# Mutating an antibody Fv against yeast YML108W

The target is the uncharacterized protein YML108W from *Saccharomyces cerevisiae*.

Target sequence: SKSNTYRMLVLLEDDTKINKEDEKFLKGKPGKMHEFVDELILPFNVDELDELNTWFDKFDAEICIPNEGHIKYEISSDGLIVLMLDKEIEEVVEKVKKFVEENN

Starting heavy (HC) and light (LC) chains, each numbered sequentially: VH: EVQLVESGGGLVQPGGSLKLSCAASGFRFFIASMNWVRQAPGKGLEWVARITSTYLDGDTYYADSVKDRFTISRDDSKNTAYLQMNNLKTEDTAVYYCAREYHTRGFFGYYWGQGTLVTVSS VL: QTVVTQEPSLTVSPGGTVTLTCGSSTGAVTKGHYPNWVQQKPGQAPRGLIGSTSNRFSGTPARFSGSLLGGKAALTLSGVQPEDEAEYYCLLTYGGVRVFGGGTKLTVL

Predicted starting complex, target first:
């Protein structure tokens, strides 16, 4: 049966070969290389939007804001969250895993 | 700026085939779920097909009215979604829109293209 | 088959208040259905107004508000303007599929 809980896919992006002027150009080019690191299971169902927001308030404060400009996420109504980190902050992946464990 | 540009519409006879394209820019296409929605002349909006991100295995979903005749697909290297329409019927005549799903922790919505007209007529 | 139901038409005077509703054949509409309100004027592409029950898209006037009311999604227009005359669609999420309501034609007289 289908999972009803949110899952977080953790990806690393390597932007070091792309200058800022070419960023627009890449949006129309063949897909970027992304390294899949892990899939993390979150402790709330897809229809629990208040819990999603509360969880992400803390996640934003502890993980995203300290790494502003180098970490992004997008959420799907299908219960997928795609967390993208620049390769230069690769060590933050361990902090993300720990955060998910401690706030499960 | 998010842009969705549909193309590939035109006049086709019943039983024919047509392939629509939705060229996307201004967002990370590879993580977005994409939809096709159609509107017959003088009628309401009808959801047609949906494809999830490749990271969600690219699962596909279809309205019953088009199942087994239409196939949604994506090519992330070209930032483009497609709708292959086979065995077309006159009731498939419509403007076809692509729509990108956009979800953040406080918002889930859809951004729309301008549409492409498909006319199925003898 | 899931049916999403909207009033076929409603009329409101300029400056008045009107509420459009969106019901589901499966039961009460919840935040997990991600109610979306879409505006379409003649000859134009659809435009998102409200996402995820109550959140306005950028550019949506403050006179538009979304809510859940009596087991339905609701779109309330307060201080209606003549340019609000349009067709309004409700769009609900059911797992992997999406279902539009039949649309409400709003007439401003």
């Amino acid at each position: 049966s289908k999972s009803n809980t949110y899952r977080m896919l953790v990806l690393l992006e390597d932007d070091t070969k792309i200058n800022k002027e070419d960023e627009k150009f890449l949006k129309g080019k063949p897909g970027k290389m992304h390294e899949f690191v892990d899939e993390l299971i979150l402790p709330f169902n897809v229809d629990e939007l208040d819990e999603l927001n509360t969880w992400f308030d803390k996640f934003d404060a502890e993980i995203c804001i300290p790494n502003e400009g180098h970490i992004k996420y997008e959420i799907s109504s299908d219960g997928l969250i795609v967390l993208m980190l620049d390769k230069e902050i690769e060590e933050v992946v361990e902090k993300v895993k720990k955060f998910v464990e401690e706030n499960n | 700026e998010v842009q969705l540009v549909e193309s590939g519409g035109g006049l086709v006879q019943p039983g024919g085939s047509l392939k629509l394209s939705c060229a996307a820019s201004g967002f990370r296409f590879f993580i977005a779920s994409m939809n096709w929605v159609r509107q017959a002349p003088g009628k309401g909006l009808e959801w047609v097909a949906r494809i999830t991100s490749t990271y969600l295995d690219g699962d596909t979903y279809y309205a019953d009215s088009v199942k087994d005749r239409f196939t949604i697909s994506r090519d992330d290297s070209k930032n483009t979604a497609y709708l292959q329409m086979n065995n077309l019927k006159t009731e498939d005549t419509a403007v076809y829109y692509c729509a990108r799903e956009y979800h953040t922790r406080g918002f889930f919505g859809y951004y729309w293209g301008q549409g492409t007209l498909v006319t199925v007529s003898s | 088959q899931t049916v999403v139901t909207q009033e076929p038409s409603l009329t409101v005077s300029p400056g008045g208040t009107v509420t459009l509703t969106c019901g589901s054949s499966t039961g009460a509409v919840t935040k997990g259905h991600y109610p979306n309100w879409v505006q379409q004027k003649p000859g134009q592409a659809p435009r998102g107004l409200i996402g995820s029950t109550s959140n306005r898209f950028s550019g949506t006037p403050a006179r538009f508000s979304g809510s859940l009311l009596g087991g339905k999604a609701a779109l309330t227009l307060s201080g209606v303007q003549p340019e609000d005359e349009a067709e309004y669609y409700c769009l609900l999420t059911y797992g992997g599929v999406r279902v539009f309501g039949g649309g409400t034609k709003l007439t401003v007289l």

All structures and binding effects here are computed, not measured.

## Mutant 1

HC Leu56Trp replaces a leucine resting on target Leu80. HC Arg105Glu replaces an arginine salt-bridged to target Asp57 and Asp60. In this binder, the pair is predicted to reduce binding sharply, so the starting design remains the running best. No reliable pose emerges, but a glutamate facing two aspartates would plausibly be repelled.

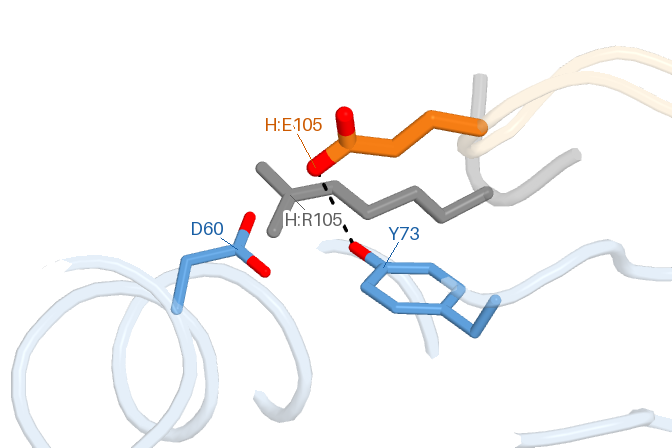
HC Arg105Glu near target Asp60 and Tyr73, with the old binder overlaid on the new pose (old side chain gray, new orange, target blue). Dashes in these pictures mark polar contacts in a single prediction; only those that persist from model to model count as bonds in the text.

## Mutant 2

HC Tyr55Phe, HC His103Arg and LC Lys31Thr alter residues touching, respectively, target Leu9 and Leu11, Ile75 and Ser76, and Asp50. The modelled mutant looks like a step backward. The pose shifts, HC Arg103 lacks the backbone hydrogen bond to target Ile75, and the salt bridge to target Asp50 disappears. Arginine may be too long here.

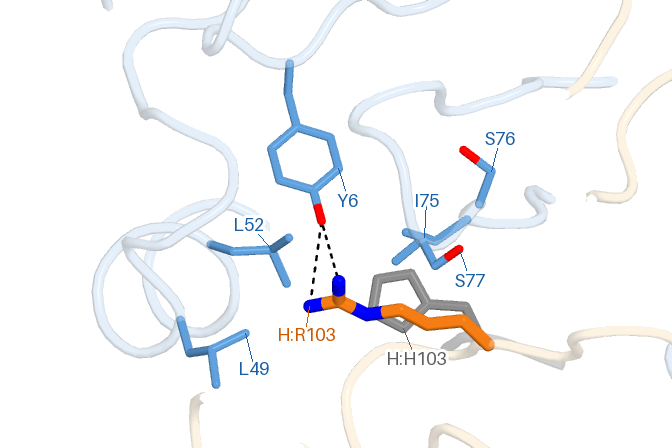
HC His103Arg with target Tyr6, Ile75 and Ser76.

## Mutant 3

HC Arg28Leu removes an arginine paired with target Glu13 but close to target Lys32 and Lys72. HC His103Thr changes the contact with target Ile75 and Ser76. Together they are expected to leave affinity about intact, and neither is kept. In a shifted pose, HC Leu28 finds target Phe25 and Leu26, while HC Thr103 retains the backbone bond. Gains and losses may cancel.

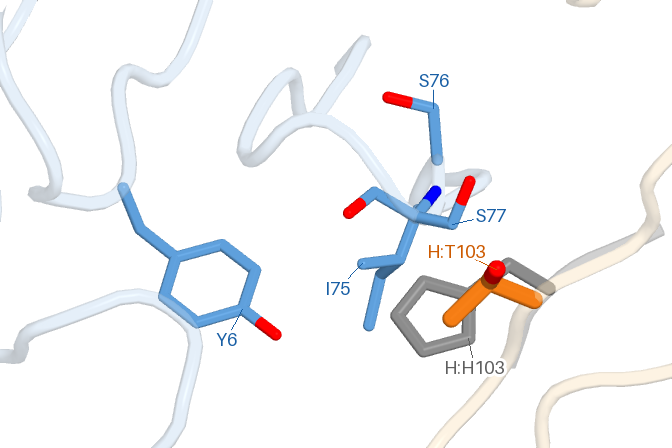
HC His103Thr with target Ile75, Ser76 and Ser77.

## Mutant 4

HC Leu56Tyr enlarges the residue against target Leu80, and LC Lys31Gln neutralizes the partner of target Asp50. For the complex, this is a predicted affinity-reducing change. The pose is too uncertain to explain it, though both aromatic replacements of HC Leu56 accompany losses, hinting at limited room.

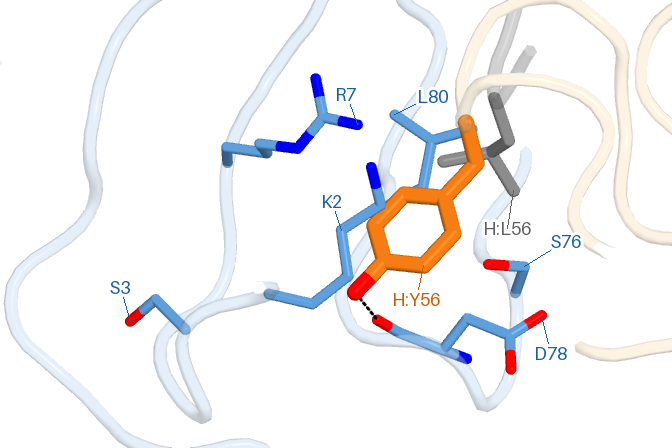
HC Leu56Tyr with target Arg7, Asp78 and Leu80.

## Mutant 5

HC His103Met replaces the histidine on target Ile75 and Ser76, and HC Arg105Lys the arginine bridging target Asp57 and Asp60. In this binder, the pair is predicted to boost binding, giving a new running best. HC Met103 lies along target Ile75 to Ser77, although this model lacks the backbone bond. HC Lys105 keeps both salt bridges and touches target Asn53 and Phe56. Flexible, unbranched side chains may fit these sites better.

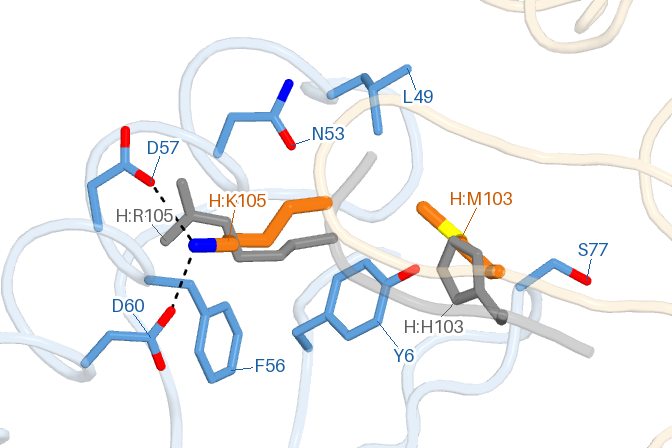
HC Arg105Lys and His103Met with target Phe56, Asp57, Asp60 and Ser77.

## Mutant 6

HC Asp59Tyr removes a salt bridge to target Lys2, and HC Thr104Trp enlarges a residue grazing target Ile75. The prediction looks like a step backward. HC Trp104 reaches target Tyr73, but HC Lys105 loses target Phe56 and its bridge to target Asp57. The indole may displace its neighbor.

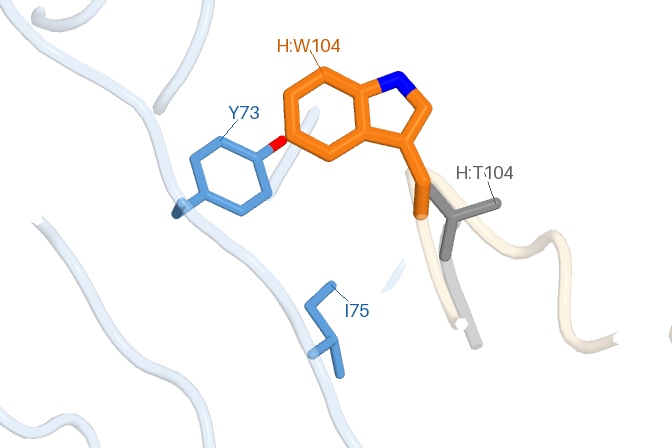
HC Thr104Trp with target Tyr73 and Ile75.

## Mutant 7

HC Arg28Asp reverses a charge paired with target Glu13 and Glu74 but near target Lys72. HC Tyr55Phe alters a tyrosine touching target Leu9 and hydrogen-bonded to target His34. The mutations are expected to raise affinity, and both join the running best. HC Asp28 bridges target Lys29 and Lys72, and HC Phe55 covers target Leu9 and Leu11. Turning repulsion into attraction may help, as may a less polar ring against the leucines.

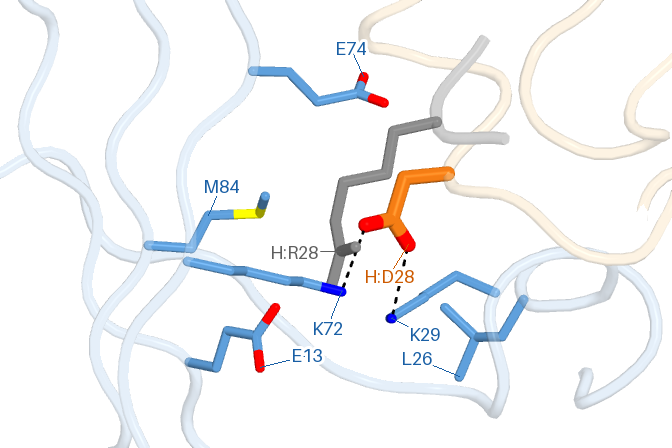
HC Arg28Asp with target Glu13, Lys29, Lys72 and Glu74.

## Mutant 8

HC Asp57His changes a residue brushing target Ser1. HC Met103Ile replaces a methionine that, in the running best, makes the backbone bond to target Ile75. For the complex, the variant is computed to be affinity-reducing. HC Ile103 stays in contact without that bond, and HC Lys105 leaves target Phe56. Branching near the backbone may distort the loop, though threonine seemed tolerated.

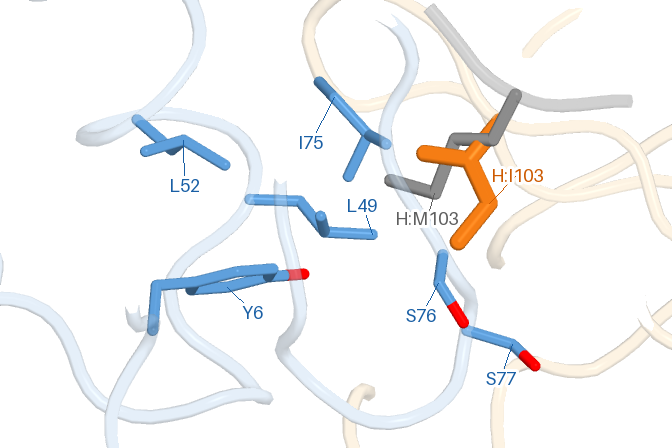
HC Met103Ile with target Ile75, Ser76 and Ser77.

## Mutant 9

HC Lys105Phe removes the bridges to target Asp57 and Asp60, while LC Gly96Ile changes a residue without lasting contacts. In this binder, the pair leaves predicted binding about unchanged and is not kept. HC Phe105 nestles among target Leu52, Phe56, Tyr73, Ile75 and Ile81, so hydrophobic burial may compensate for the lost charge pairs.

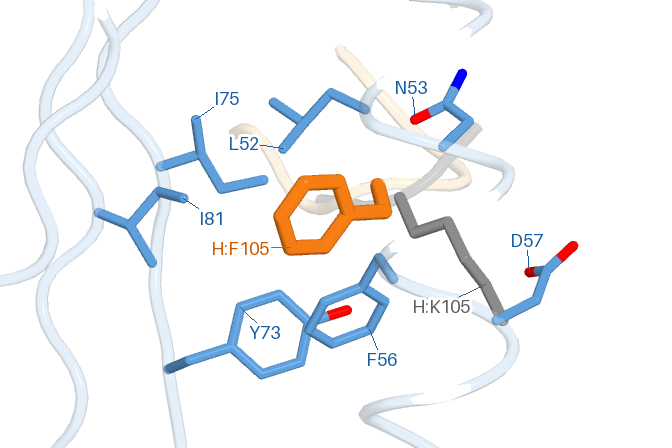
HC Lys105Phe with target Leu52, Phe56, Tyr73, Ile75 and Ile81.

## Mutant 10

HC Phe30Gln replaces a ring lying against target His34, and LC Gly95Tyr a glycine with no stable partner. The modelled mutant looks like a setback. LC Tyr95 hydrogen-bonds to the backbone of target Ser1, but HC Gln30 only skims target His34, and HC Asp28 loses its bridge to target Lys72. Lost aromatic packing is a plausible cost.

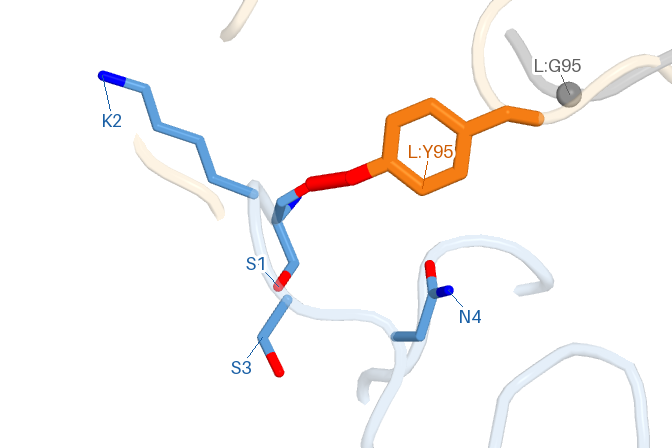
LC Gly95Tyr with target Ser1 through Asn4.

## Mutant 11

HC Ser33His and HC Asp57Thr change residues lightly touching target Asp78 and Ser1, respectively. They are expected to lower affinity. HC His33 hydrogen-bonds to target Ser76 and Asp78, yet HC Phe30 leaves target His34 and LC Lys31 loses its salt bridge. Accommodating the histidine may disturb contacts elsewhere.

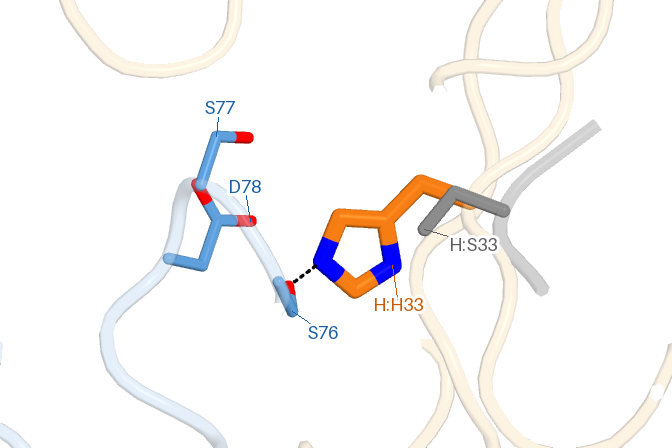
HC Ser33His with target Ser76, Ser77 and Asp78.

## Mutant 12

HC Met103Ile alters the contact with target Ile75 and Ser77, and HC Thr104Phe enlarges a residue grazing target Tyr73 and Ile75. For the complex, the change is predicted to be affinity-reducing. HC Phe104 finds no steady partner, HC Ile103 again lacks the backbone bond, and HC Lys105 loses target Asn53 and Phe56. The resemblance to mutant 8 casts suspicion on isoleucine without isolating it.

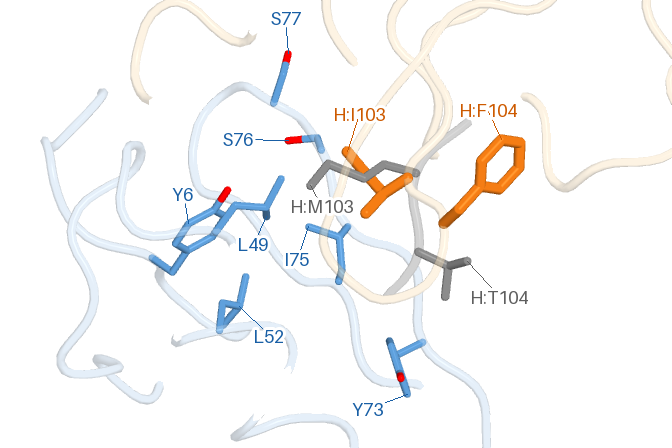
HC Met103Ile and Thr104Phe with target Tyr73, Ile75 and Ser76.

## Mutant 13

HC Asp57Gly, Gly58Tyr and Phe107Leu change residues whose only contact is the aspartate's light touch on target Ser1. In this binder, the trio is predicted to reduce binding. No new residue engages the target steadily, while HC Lys105 slips off target Asn53 and Phe56. The effect may be indirect, through loop shape.

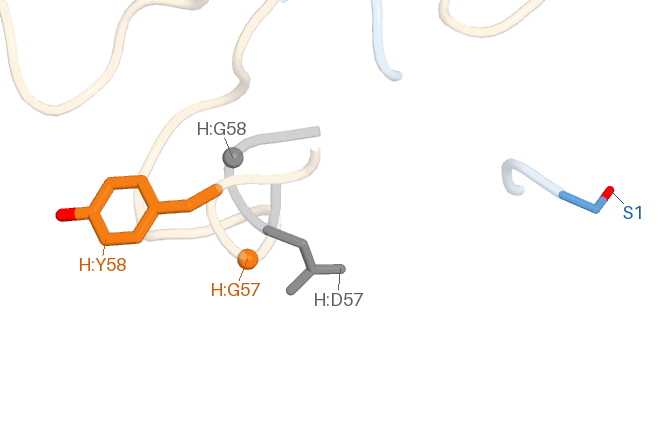
HC Asp57Gly and Gly58Tyr with target Ser1.

## Mutant 14

HC Ser53Asn and LC Asn55Lys replace residues with no persistent target contact. The prediction looks like an improvement, and both enter the running best. HC Asn53 just reaches target Leu80, and LC Lys55 has no steady partner. The contacts do not explain the gain.

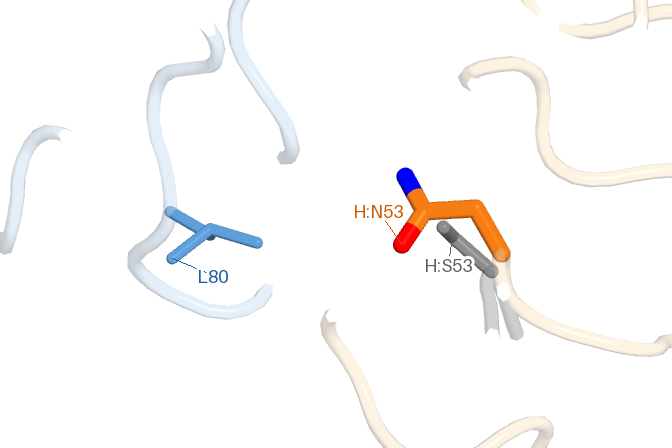
HC Ser53Asn with target Leu80.

## Mutant 15

HC Ser33Val and LC Tyr94Leu change residues without stable contacts, while LC Lys31Asp replaces a lysine now only brushing target Leu49 and Asp50. The three are expected to raise affinity and are carried forward. HC Val33 grazes target Ser76 and Asp78, and LC Asp31 grazes target Leu49. Elsewhere, HC Phe55 gains a backbone hydrogen bond to target Arg7, and HC Thr104 settles against target Tyr73, suggesting a subtly better fit.

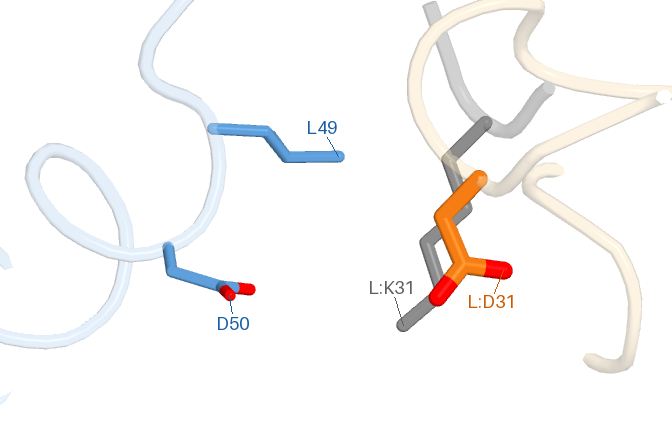
LC Lys31Asp with target Leu49 and Asp50.

## What the predictions favor

The overall best combines mutants 5, 7, 14 and 15. It is predicted to bind far better than the start, with a confidently modelled interface.

Final sequence: VH: EVQLVESGGGLVQPGGSLKLSCAASGFDFFIAVMNWVRQAPGKGLEWVARITNTFLDGDTYYADSVKDRFTISRDDSKNTAYLQMNNLKTEDTAVYYCAREYMTKGFFGYYWGQGTLVTVSS VL: QTVVTQEPSLTVSPGGTVTLTCGSSTGAVTDGHYPNWVQQKPGQAPRGLIGSTSKRFSGTPARFSGSLLGGKAALTLSGVQPEDEAEYYCLLTLGGVRVFGGGTKLTVL

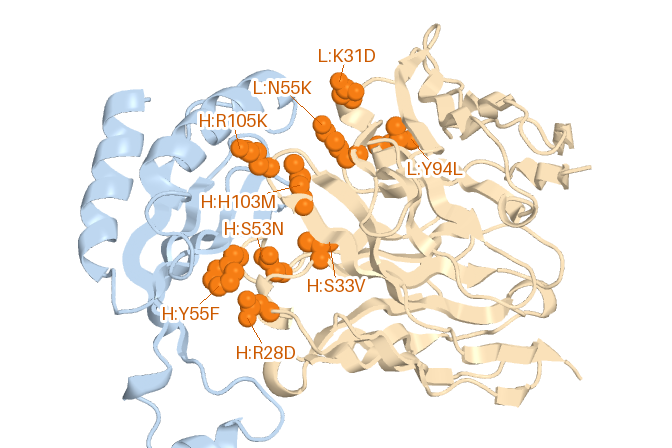
The final complex, with the target pale blue, the binder pale orange and the mutated side chains as orange spheres.

No mutation is tested alone, so individual preferences are inferences. The predictions favor an HC loop backbone-bonded to target Ile75, with methionine at HC 103 and a small residue at HC 104. HC 105 suits a lysine bridging target Asp57 and Asp60 while touching target Phe56, with phenylalanine a possible alternative.

Nonpolar side chains at HC 30, 31, 55 and 56 cover target Leu9, Leu11, His34, Leu80, Val82 and Met84, while LC Tyr34 rests on target Leu49 and Ser77. Around them, HC Asp28, Arg50 and Arg100 pair with target Lys72, Asp78 and Glu74, respectively.

The predictions disfavor glutamate at HC 105, arginine or isoleucine at HC 103, aromatics at HC 56 or 104, and losing HC Phe30 or possibly HC Asp57. They also discourage adding hydrogen bonds at the expense of established packing.